# Designing a minibinder against a YbjN domain-containing protein

The target, a YbjN domain-containing protein from Chloroflexota: MDIGVYFDRFGWAYTAPEPNLWHSTFFTESEEEFDLYVMRVEDWVHFAVTPFLPPIPEAQQARIHSALLRLNQQMRLVRFALDGDGDVSLLADAPLQRLNEAYFAQIIEAFVFYADRLAGELRRMAFDAHYASPLI

The starting binder: DDDDEADDRAIAAYAERKLAEYRKYYGDDLEVASVERTTRNGLLGVRTRFRDASSGGDSDDDAVAAVWMNLAIIRILAQ

Predicted starting complex, target first:
Amino acid sequence: MDIGVYFDRFGWAYTAPEPNLWHSTFFTESEEEFDLYVMRVEDWVHFAVTPFLPPIPEAQQARIHSALLRLNQQMRLVRFALDGDGDVSLLADAPLQRLNEAYFAQIIEAFVFYADRLAGELRRMAFDAHYASPLI
Amino acid sequence: DDDDEADDRAIAAYAERKLAEYRKYYGDDLEVASVERTTRNGLLGVRTRFRDASSGGDSDDDAVAAVWMNLAIIRILAQ
């Protein structure tokens, strides 16, 4: 099984800068660019869109993190998390033996869907303390 | 040597790219505070930290933002 084949079938360009690491970028309807990483570790394949947001001002972190937890309850296939640096990421994981072309595509489509729908709203909330998003 | 100099240039270029991006949110007084080679999940990369020069802070402890990127990807982006 080769993750590069799944990227090829999905129609996205990618690089493979190290063994078991693939990198691609995508753009949303608002033309915002996101980095996608796919990493195989033993029997798992880890997907991350990171960073999903620019670094969040300290004064807004509690508000944004609470919103991310509430959004996770409503989301499918992918979830928000904080990485070791405190950056917001959108993650998915799949057992290697369950991953196929169709499942790979569903995960990627979910990343694009939530980036399109949520990234701008979360950024606006993070940098405008008075903004209340109708989607969150 | 020559490989180290190329990496340093690629690292600096990546930091400037992210600085320009983050200035859209933090303002034009944002500046690079430091770059540091670090390992994350077994991969060598670079952590770039940013500070807001208008706030009066001038140390890494005053960083308002950071980003990490795998060094192999930084090299590819510099090509």

All structures and effects described here come from computational prediction, and no binding was measured.

## The second helix and the edges of the interface

Problem: The starting binder is the first parent sequence. Its Ala72, in the second helix, rests against the target's Pro17 and Glu18. What does A72I do?

Solution: The swap is predicted to destabilize the complex, and the mutant cannot be placed reliably on the target. A branched side chain probably needs more room than this target loop allows.

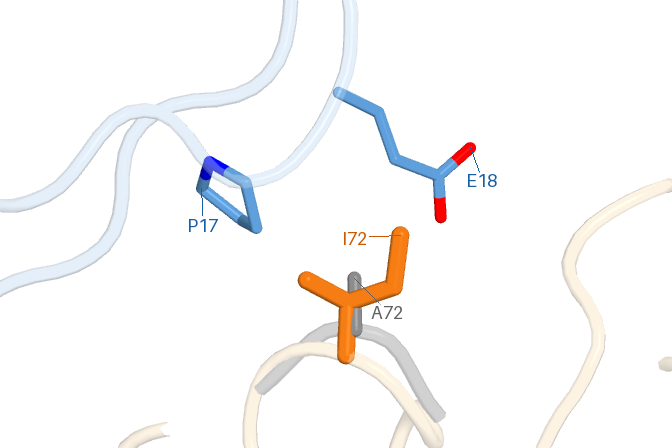
A72I beside target Pro17 and Glu18, with the old side chain in gray, the new one in orange and target residues in blue. Each close-up shows one of several predicted models, with close polar atoms joined by dashes; the text goes by what most predictions agree on, which may be fewer bonds.

Problem: Arg17, in the binder's first helix, forms a salt bridge with target Glu33. How does R17Y compare?

Solution: Predicted binding is about the same, and the parent sequence stays. Tyr17 hydrogen-bonds to Glu33, while binder Leu43 settles against target Leu21. The charge pairing appears dispensable.

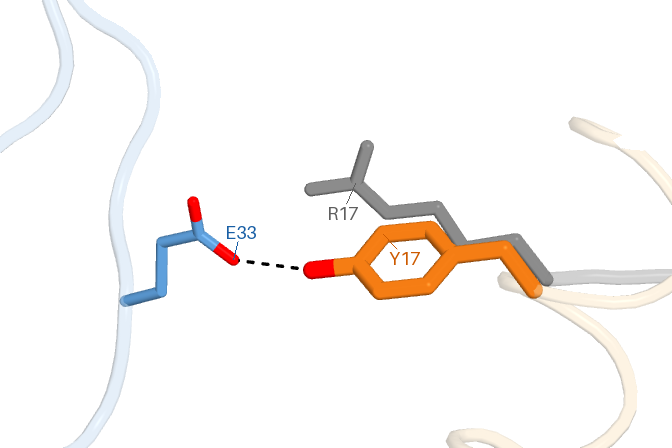
R17Y with target Glu33.

Problem: Leu43, on the binder's second strand, only grazes the target's Glu18, Leu21 and Met39. What follows from L43V?

Solution: The mutant scores below the parent sequence, and its placement is uncertain. Such light contacts hardly explain this, though leucine's extra reach may help cover the hydrophobic patch or support the binder's fold.

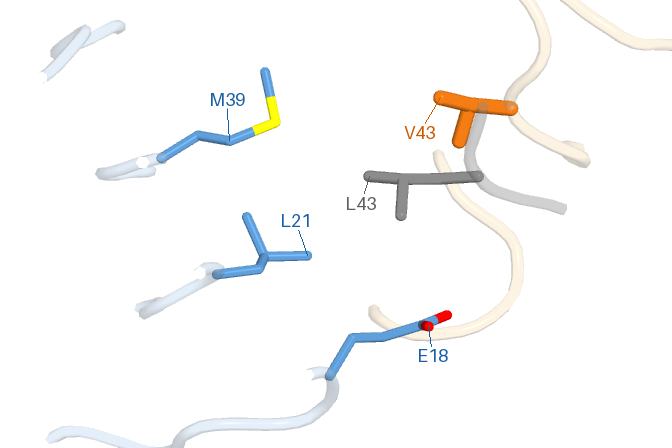
L43V near target Glu18, Leu21 and Met39.

Problem: Asn41, in a binder loop, brushes target Met39. What is the effect of N41D?

Solution: The predicted effect is neutral, and the swap is not kept. Asp41 makes no lasting contact with the target, which suggests that the original touch contributes little.

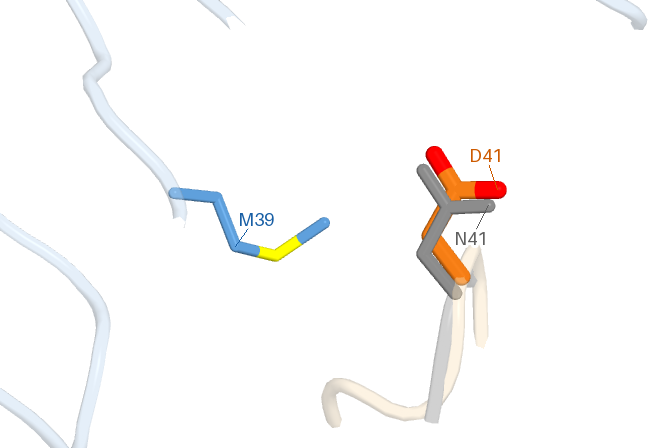
N41D near target Met39.

Problem: Ile73, in the binder's second helix, lies against the target's Pro17, His23 and Tyr37. How does its isomer fare in I73L?

Solution: The mutant scores level with the parent sequence, which is retained. Leu73 gives up Pro17 but keeps His23 and Tyr37. An aliphatic side chain of the same size seems to cover these rings adequately.

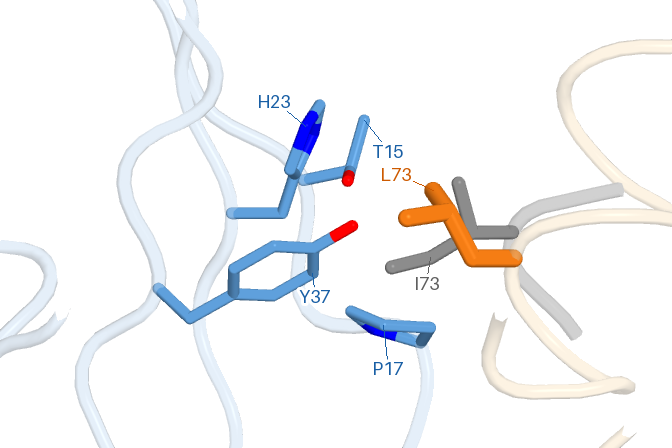
I73L among target Thr15, Pro17, His23 and Tyr37.

## The first helix's tyrosines and other contact sites

Problem: Tyr26, in the binder's first helix, hydrogen-bonds to the backbone of target Pro55 and leans on target Phe127. What happens with Y26K?

Solution: Predicted binding is weaker, and no dependable arrangement of the complex emerges. Lysine can donate a hydrogen bond, but its flexible, charged chain is probably a poor substitute for a flat ring beside these nonpolar residues.

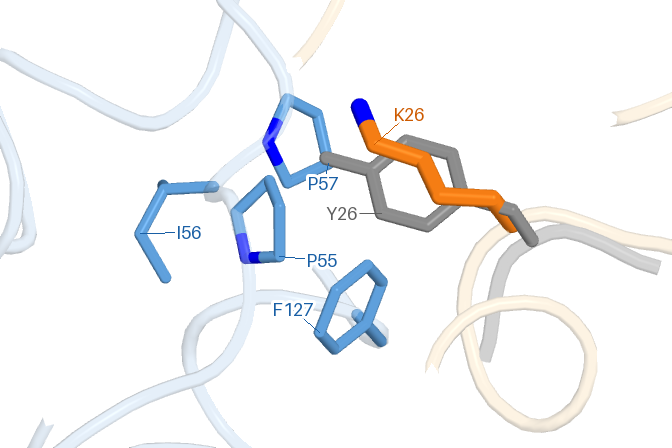
Y26K with target Pro55, Ile56, Pro57 and Phe127.

Problem: Binder Ile73 meets the rings of target Pro17, His23 and Tyr37. What if I73F adds another ring?

Solution: This swap is predicted to destabilize the complex, leaving the binder's position in doubt. Since leucine is tolerated, the likely difficulty is phenylalanine's greater bulk and rigid shape.

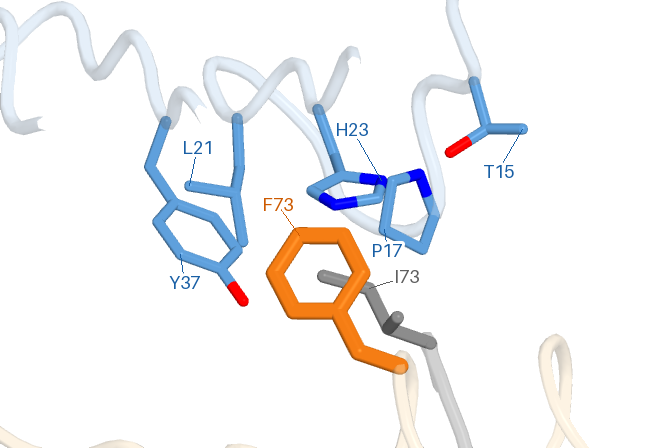
I73F among target Thr15, Pro17, Leu21, His23 and Tyr37.

Problem: Tyr25, also in the binder's first helix, nestles against the target's Pro54, Arg123 and Phe127. What does Y25E do?

Solution: The predicted effect is negative, with no trustworthy placement for the mutant. Glutamate could in principle pair with Arg123, but that seems not to repay the loss of a ring against Pro54 and Phe127.

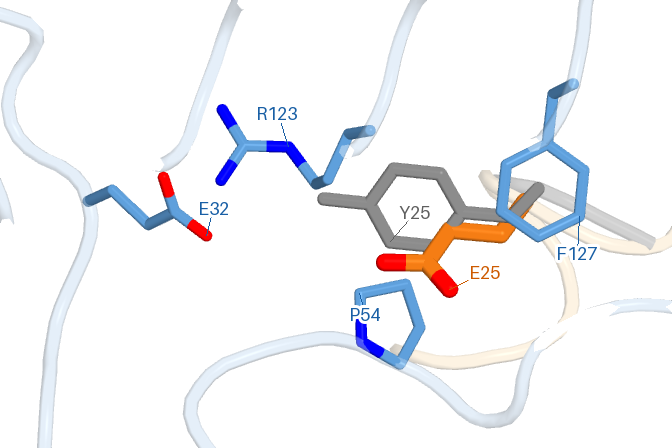
Y25E overlaid on the parent sequence's pose, with target Glu32, Pro54, Arg123 and Phe127.

Problem: Binder Tyr26 combines a hydrogen bond to target Pro55 with ring contact to target Phe127. How does Y26H compare?

Solution: The mutant scores below the parent sequence and is not docked with any certainty. Histidine is aromatic and can donate a hydrogen bond, but it may be too small and polar to span this site.

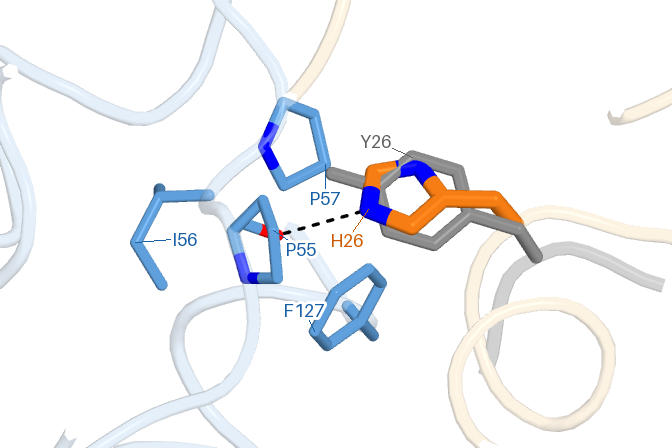
Y26H with target Pro55, Ile56, Pro57 and Phe127.

Problem: Binder Tyr25 touches target Pro54, Arg123 and Phe127 from within a helix. What follows from Y25P?

Solution: Predicted binding weakens, and the binding mode becomes unclear. Proline removes the aromatic surface and, lacking a backbone NH, may also distort the helix.

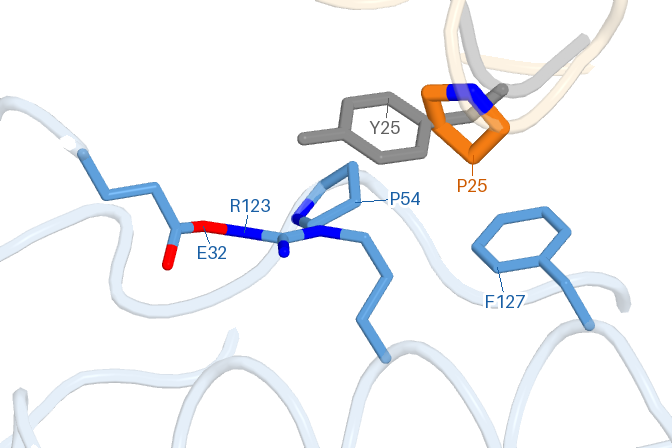
Y25P near target Glu32, Pro54, Arg123 and Phe127.

Problem: Arg47, on the binder's second strand, makes a salt bridge with target Asp85. What is the effect of R47E?

Solution: The charge reversal is predicted to destabilize the complex, and the mutant finds no convincing position. Attraction to Asp85 presumably turns into repulsion.

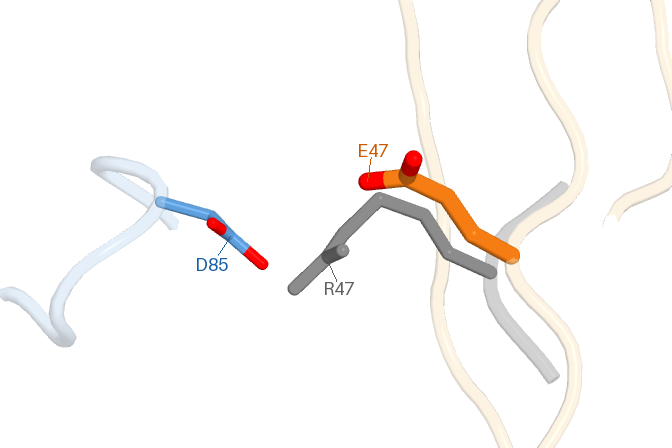
R47E with target Asp85.

Problem: How does Y25L fare, putting a purely hydrophobic side chain where binder Tyr25 meets target Pro54, Arg123 and Phe127?

Solution: It scores below the parent sequence, again without a reliable placement. Leucine suits helices and nonpolar surfaces, so the glutamate, proline and leucine results together point to a need for tyrosine's flat ring, and perhaps its hydroxyl.

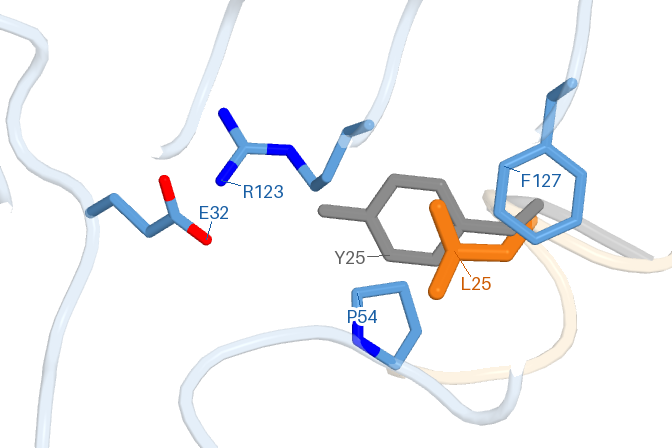
Y25L overlaid on the parent sequence's pose, with target Glu32, Pro54, Arg123 and Phe127.

Problem: Binder Tyr26 links the backbone of target Pro55 with target Phe127. What happens with Y26W?

Solution: Predicted binding is stronger, and this mutant becomes the parent sequence. Trp26 keeps the hydrogen bond and the Phe127 contact, and also spreads over target Pro55, Ile56 and Pro57. Elsewhere, binder Arg47 presses closer to target Asp85, while binder Arg40 eases off target Asp83. Unlike lysine or histidine, tryptophan combines a hydrogen-bond donor with a broad nonpolar face, which probably suits this proline-rich loop.

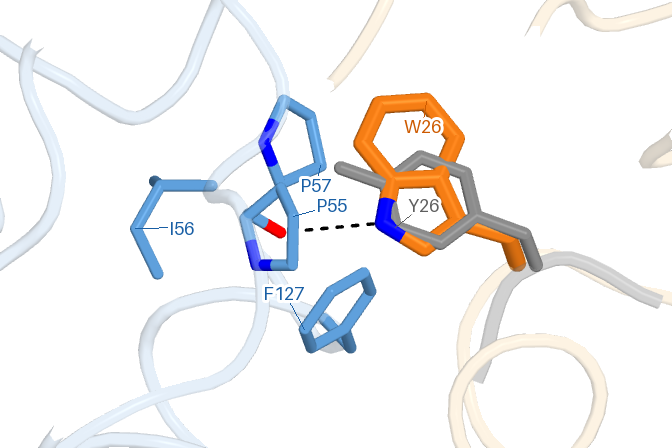
Y26W with target Pro55, Ile56, Pro57 and Phe127.

## The strands and their surroundings

Problem: Asn70, where the binder's third strand gives way to its second helix, hydrogen-bonds to target Glu18. What does N70P do alongside Trp26?

Solution: The swap is predicted to stabilize the complex greatly, and it joins Y26W in the parent sequence. Pro70 gives up the hydrogen bond and sits against target Tyr37, while binder Met69 leaves that ring and binder Ile73 leaves target Pro17. Binder Val67 gains contact with target Asp87, binder Arg40 closes on target Asp83 again, and binder Glu21 comes near the like-charged target Glu32. Proline often pairs well with aromatic rings, and it may also stiffen the junction in a useful shape.

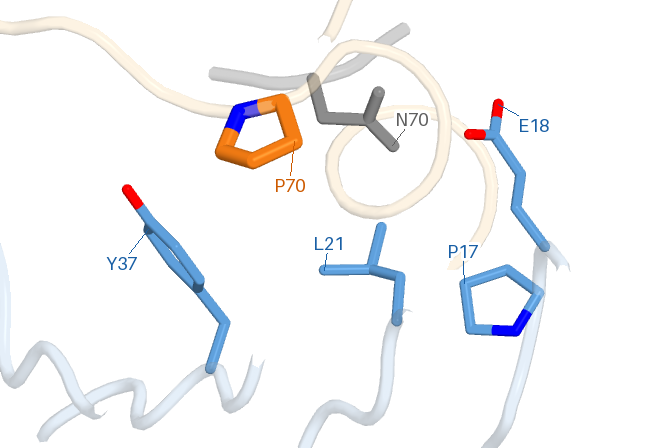
N70P among target Pro17, Glu18, Leu21 and Tyr37.

Problem: In this parent sequence, binder Asn41 still skims target Met39. How does N41S compare?

Solution: Predicted binding is essentially unchanged, and the swap is set aside. Ser41 touches Met39 just as lightly. As with aspartate, a small polar replacement seems to matter little here.

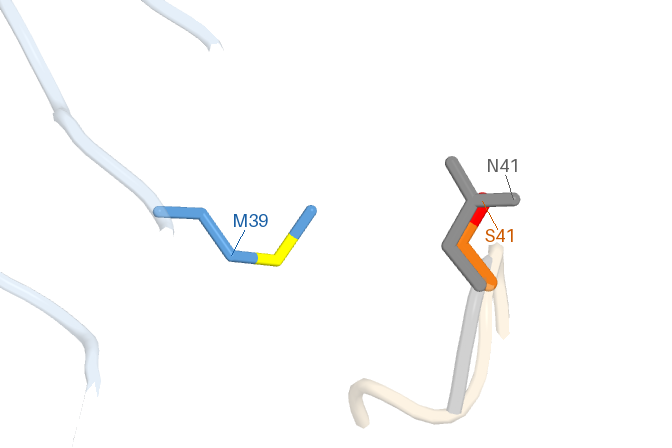
N41S near target Met39.

Problem: Binder Arg17 retains its salt bridge with target Glu33. What follows from R17K?

Solution: The two score about equally, so Arg17 stays. Lys17 hardly reaches Glu33, and binder Glu21 moves away from target Glu32. Binder Met69 shifts from target Asp35 to Thr50, and binder Leu77 meets target His23 and Asp35. These shifts may offset a loss, but the tyrosine result also suggests that the salt bridge is optional.

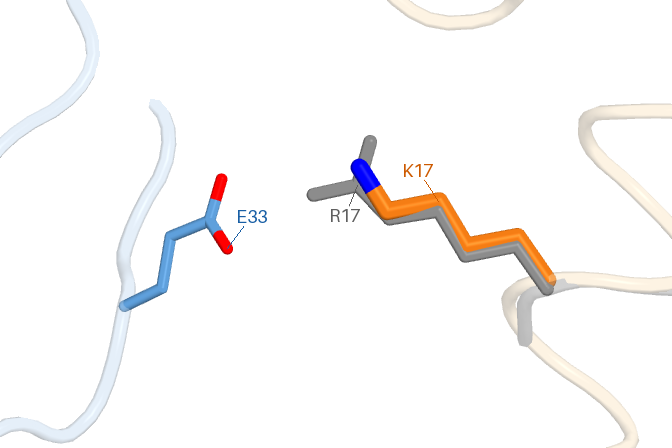
R17K with target Glu33.

Problem: Arg40, on the binder's first strand, lies along target Asp83 and forms salt bridges with it and Asp85. What is the effect of R40L?

Solution: The predicted effect is negative. Leu40 holds no consistent contact with the target. Binder Arg49 picks up a salt bridge to Asp85 and binder Glu21 withdraws from target Glu32, but apparently neither makes up for losing a long, positive side chain at this acidic patch.

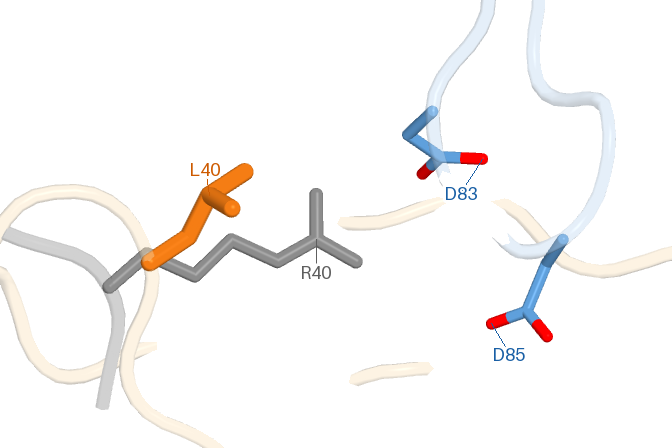
R40L near target Asp83 and Asp85.

Problem: Ala66, on the binder's third strand, touches target Asp85. What happens with A66L?

Solution: The mutant scores below the parent sequence. Leu66 still touches Asp85, and binder Glu21 no longer sits near target Glu32, so the contacts offer no clear explanation. Leucine may crowd the aspartate or shield its charge from water.

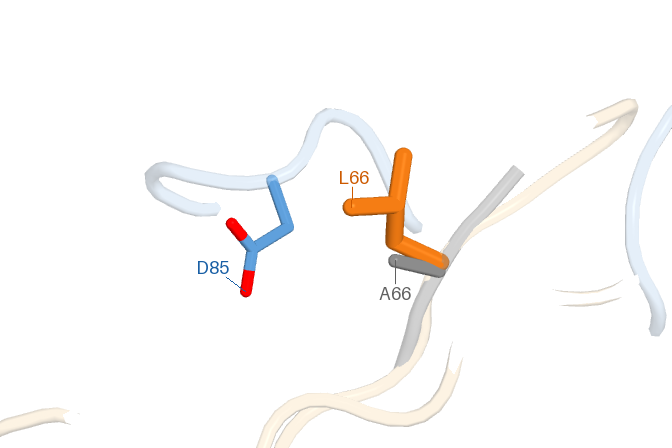
A66L with target Asp85.

Problem: In the current parent sequence, binder Ile73 rests on the target's Leu21, His23 and Tyr37. What does I73G do?

Solution: Predicted binding is much weaker. Gly73 makes only faint contact with Tyr37. Binder Met69 moves onto that ring, but binder Trp68 loses it, binder Val67 leaves target Asp87, and binder Glu21 parts from target Glu32. Glycine probably leaves a cavity and loosens the helix. With the leucine and phenylalanine results, this suggests a site sized for a medium aliphatic side chain.

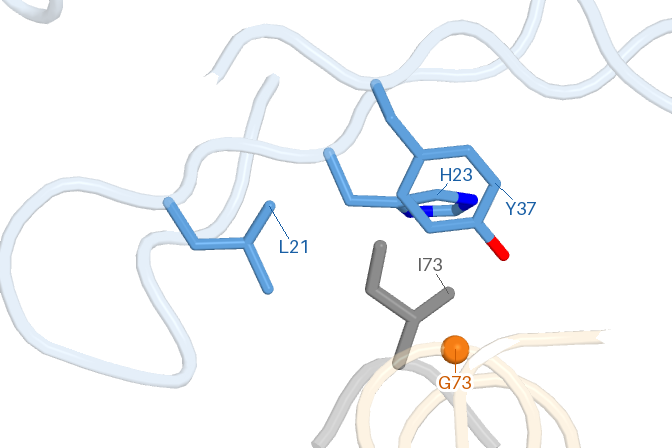
I73G among target Leu21, His23 and Tyr37.

## The interface as a whole

The best design carries Y26W+N70P. It scores far above the starting binder, and its interface is predicted with confidence.

Its sequence: DDDDEADDRAIAAYAERKLAEYRKYWGDDLEVASVERTTRNGLLGVRTRFRDASSGGDSDDDAVAAVWMPLAIIRILAQ

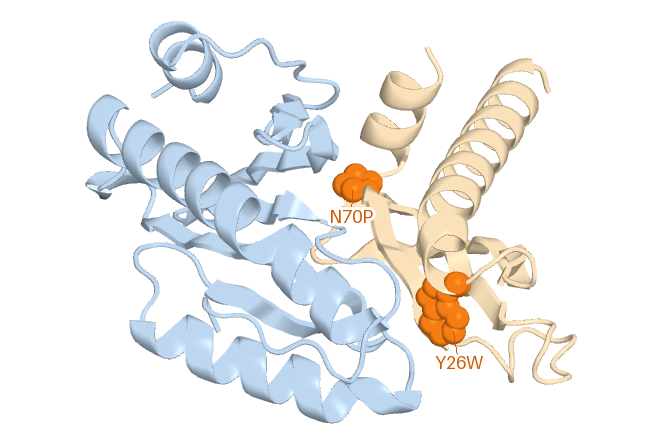
The whole final complex, with the target in pale blue, the binder in pale orange and the side chains that differ from the start as orange spheres.

Around the target's Pro54 to Pro57 loop and Phe127, the predictions favor large aromatic side chains. Binder position 26 does best with tryptophan, and worse with lysine or histidine. Position 25 prefers tyrosine, which in the final model also hydrogen-bonds to target Arg123, over glutamate, proline or leucine.

Around target Leu21, His23 and Tyr37, they favor a close nonpolar fit: proline at binder position 70, and isoleucine or leucine at 73, avoiding phenylalanine and especially glycine. Nearby, binder Leu43 is preferred to valine, and binder Ala72 to the bulkier isoleucine.

At target Asp83 and Asp85, they favor arginines at binder positions 40 and 47, with a small alanine at 66. Binder positions 17 and 41 tolerate the swaps tried. The changes to avoid are those that strip away aromatic surface, crowd the alanine sites or remove positive charge facing these aspartates.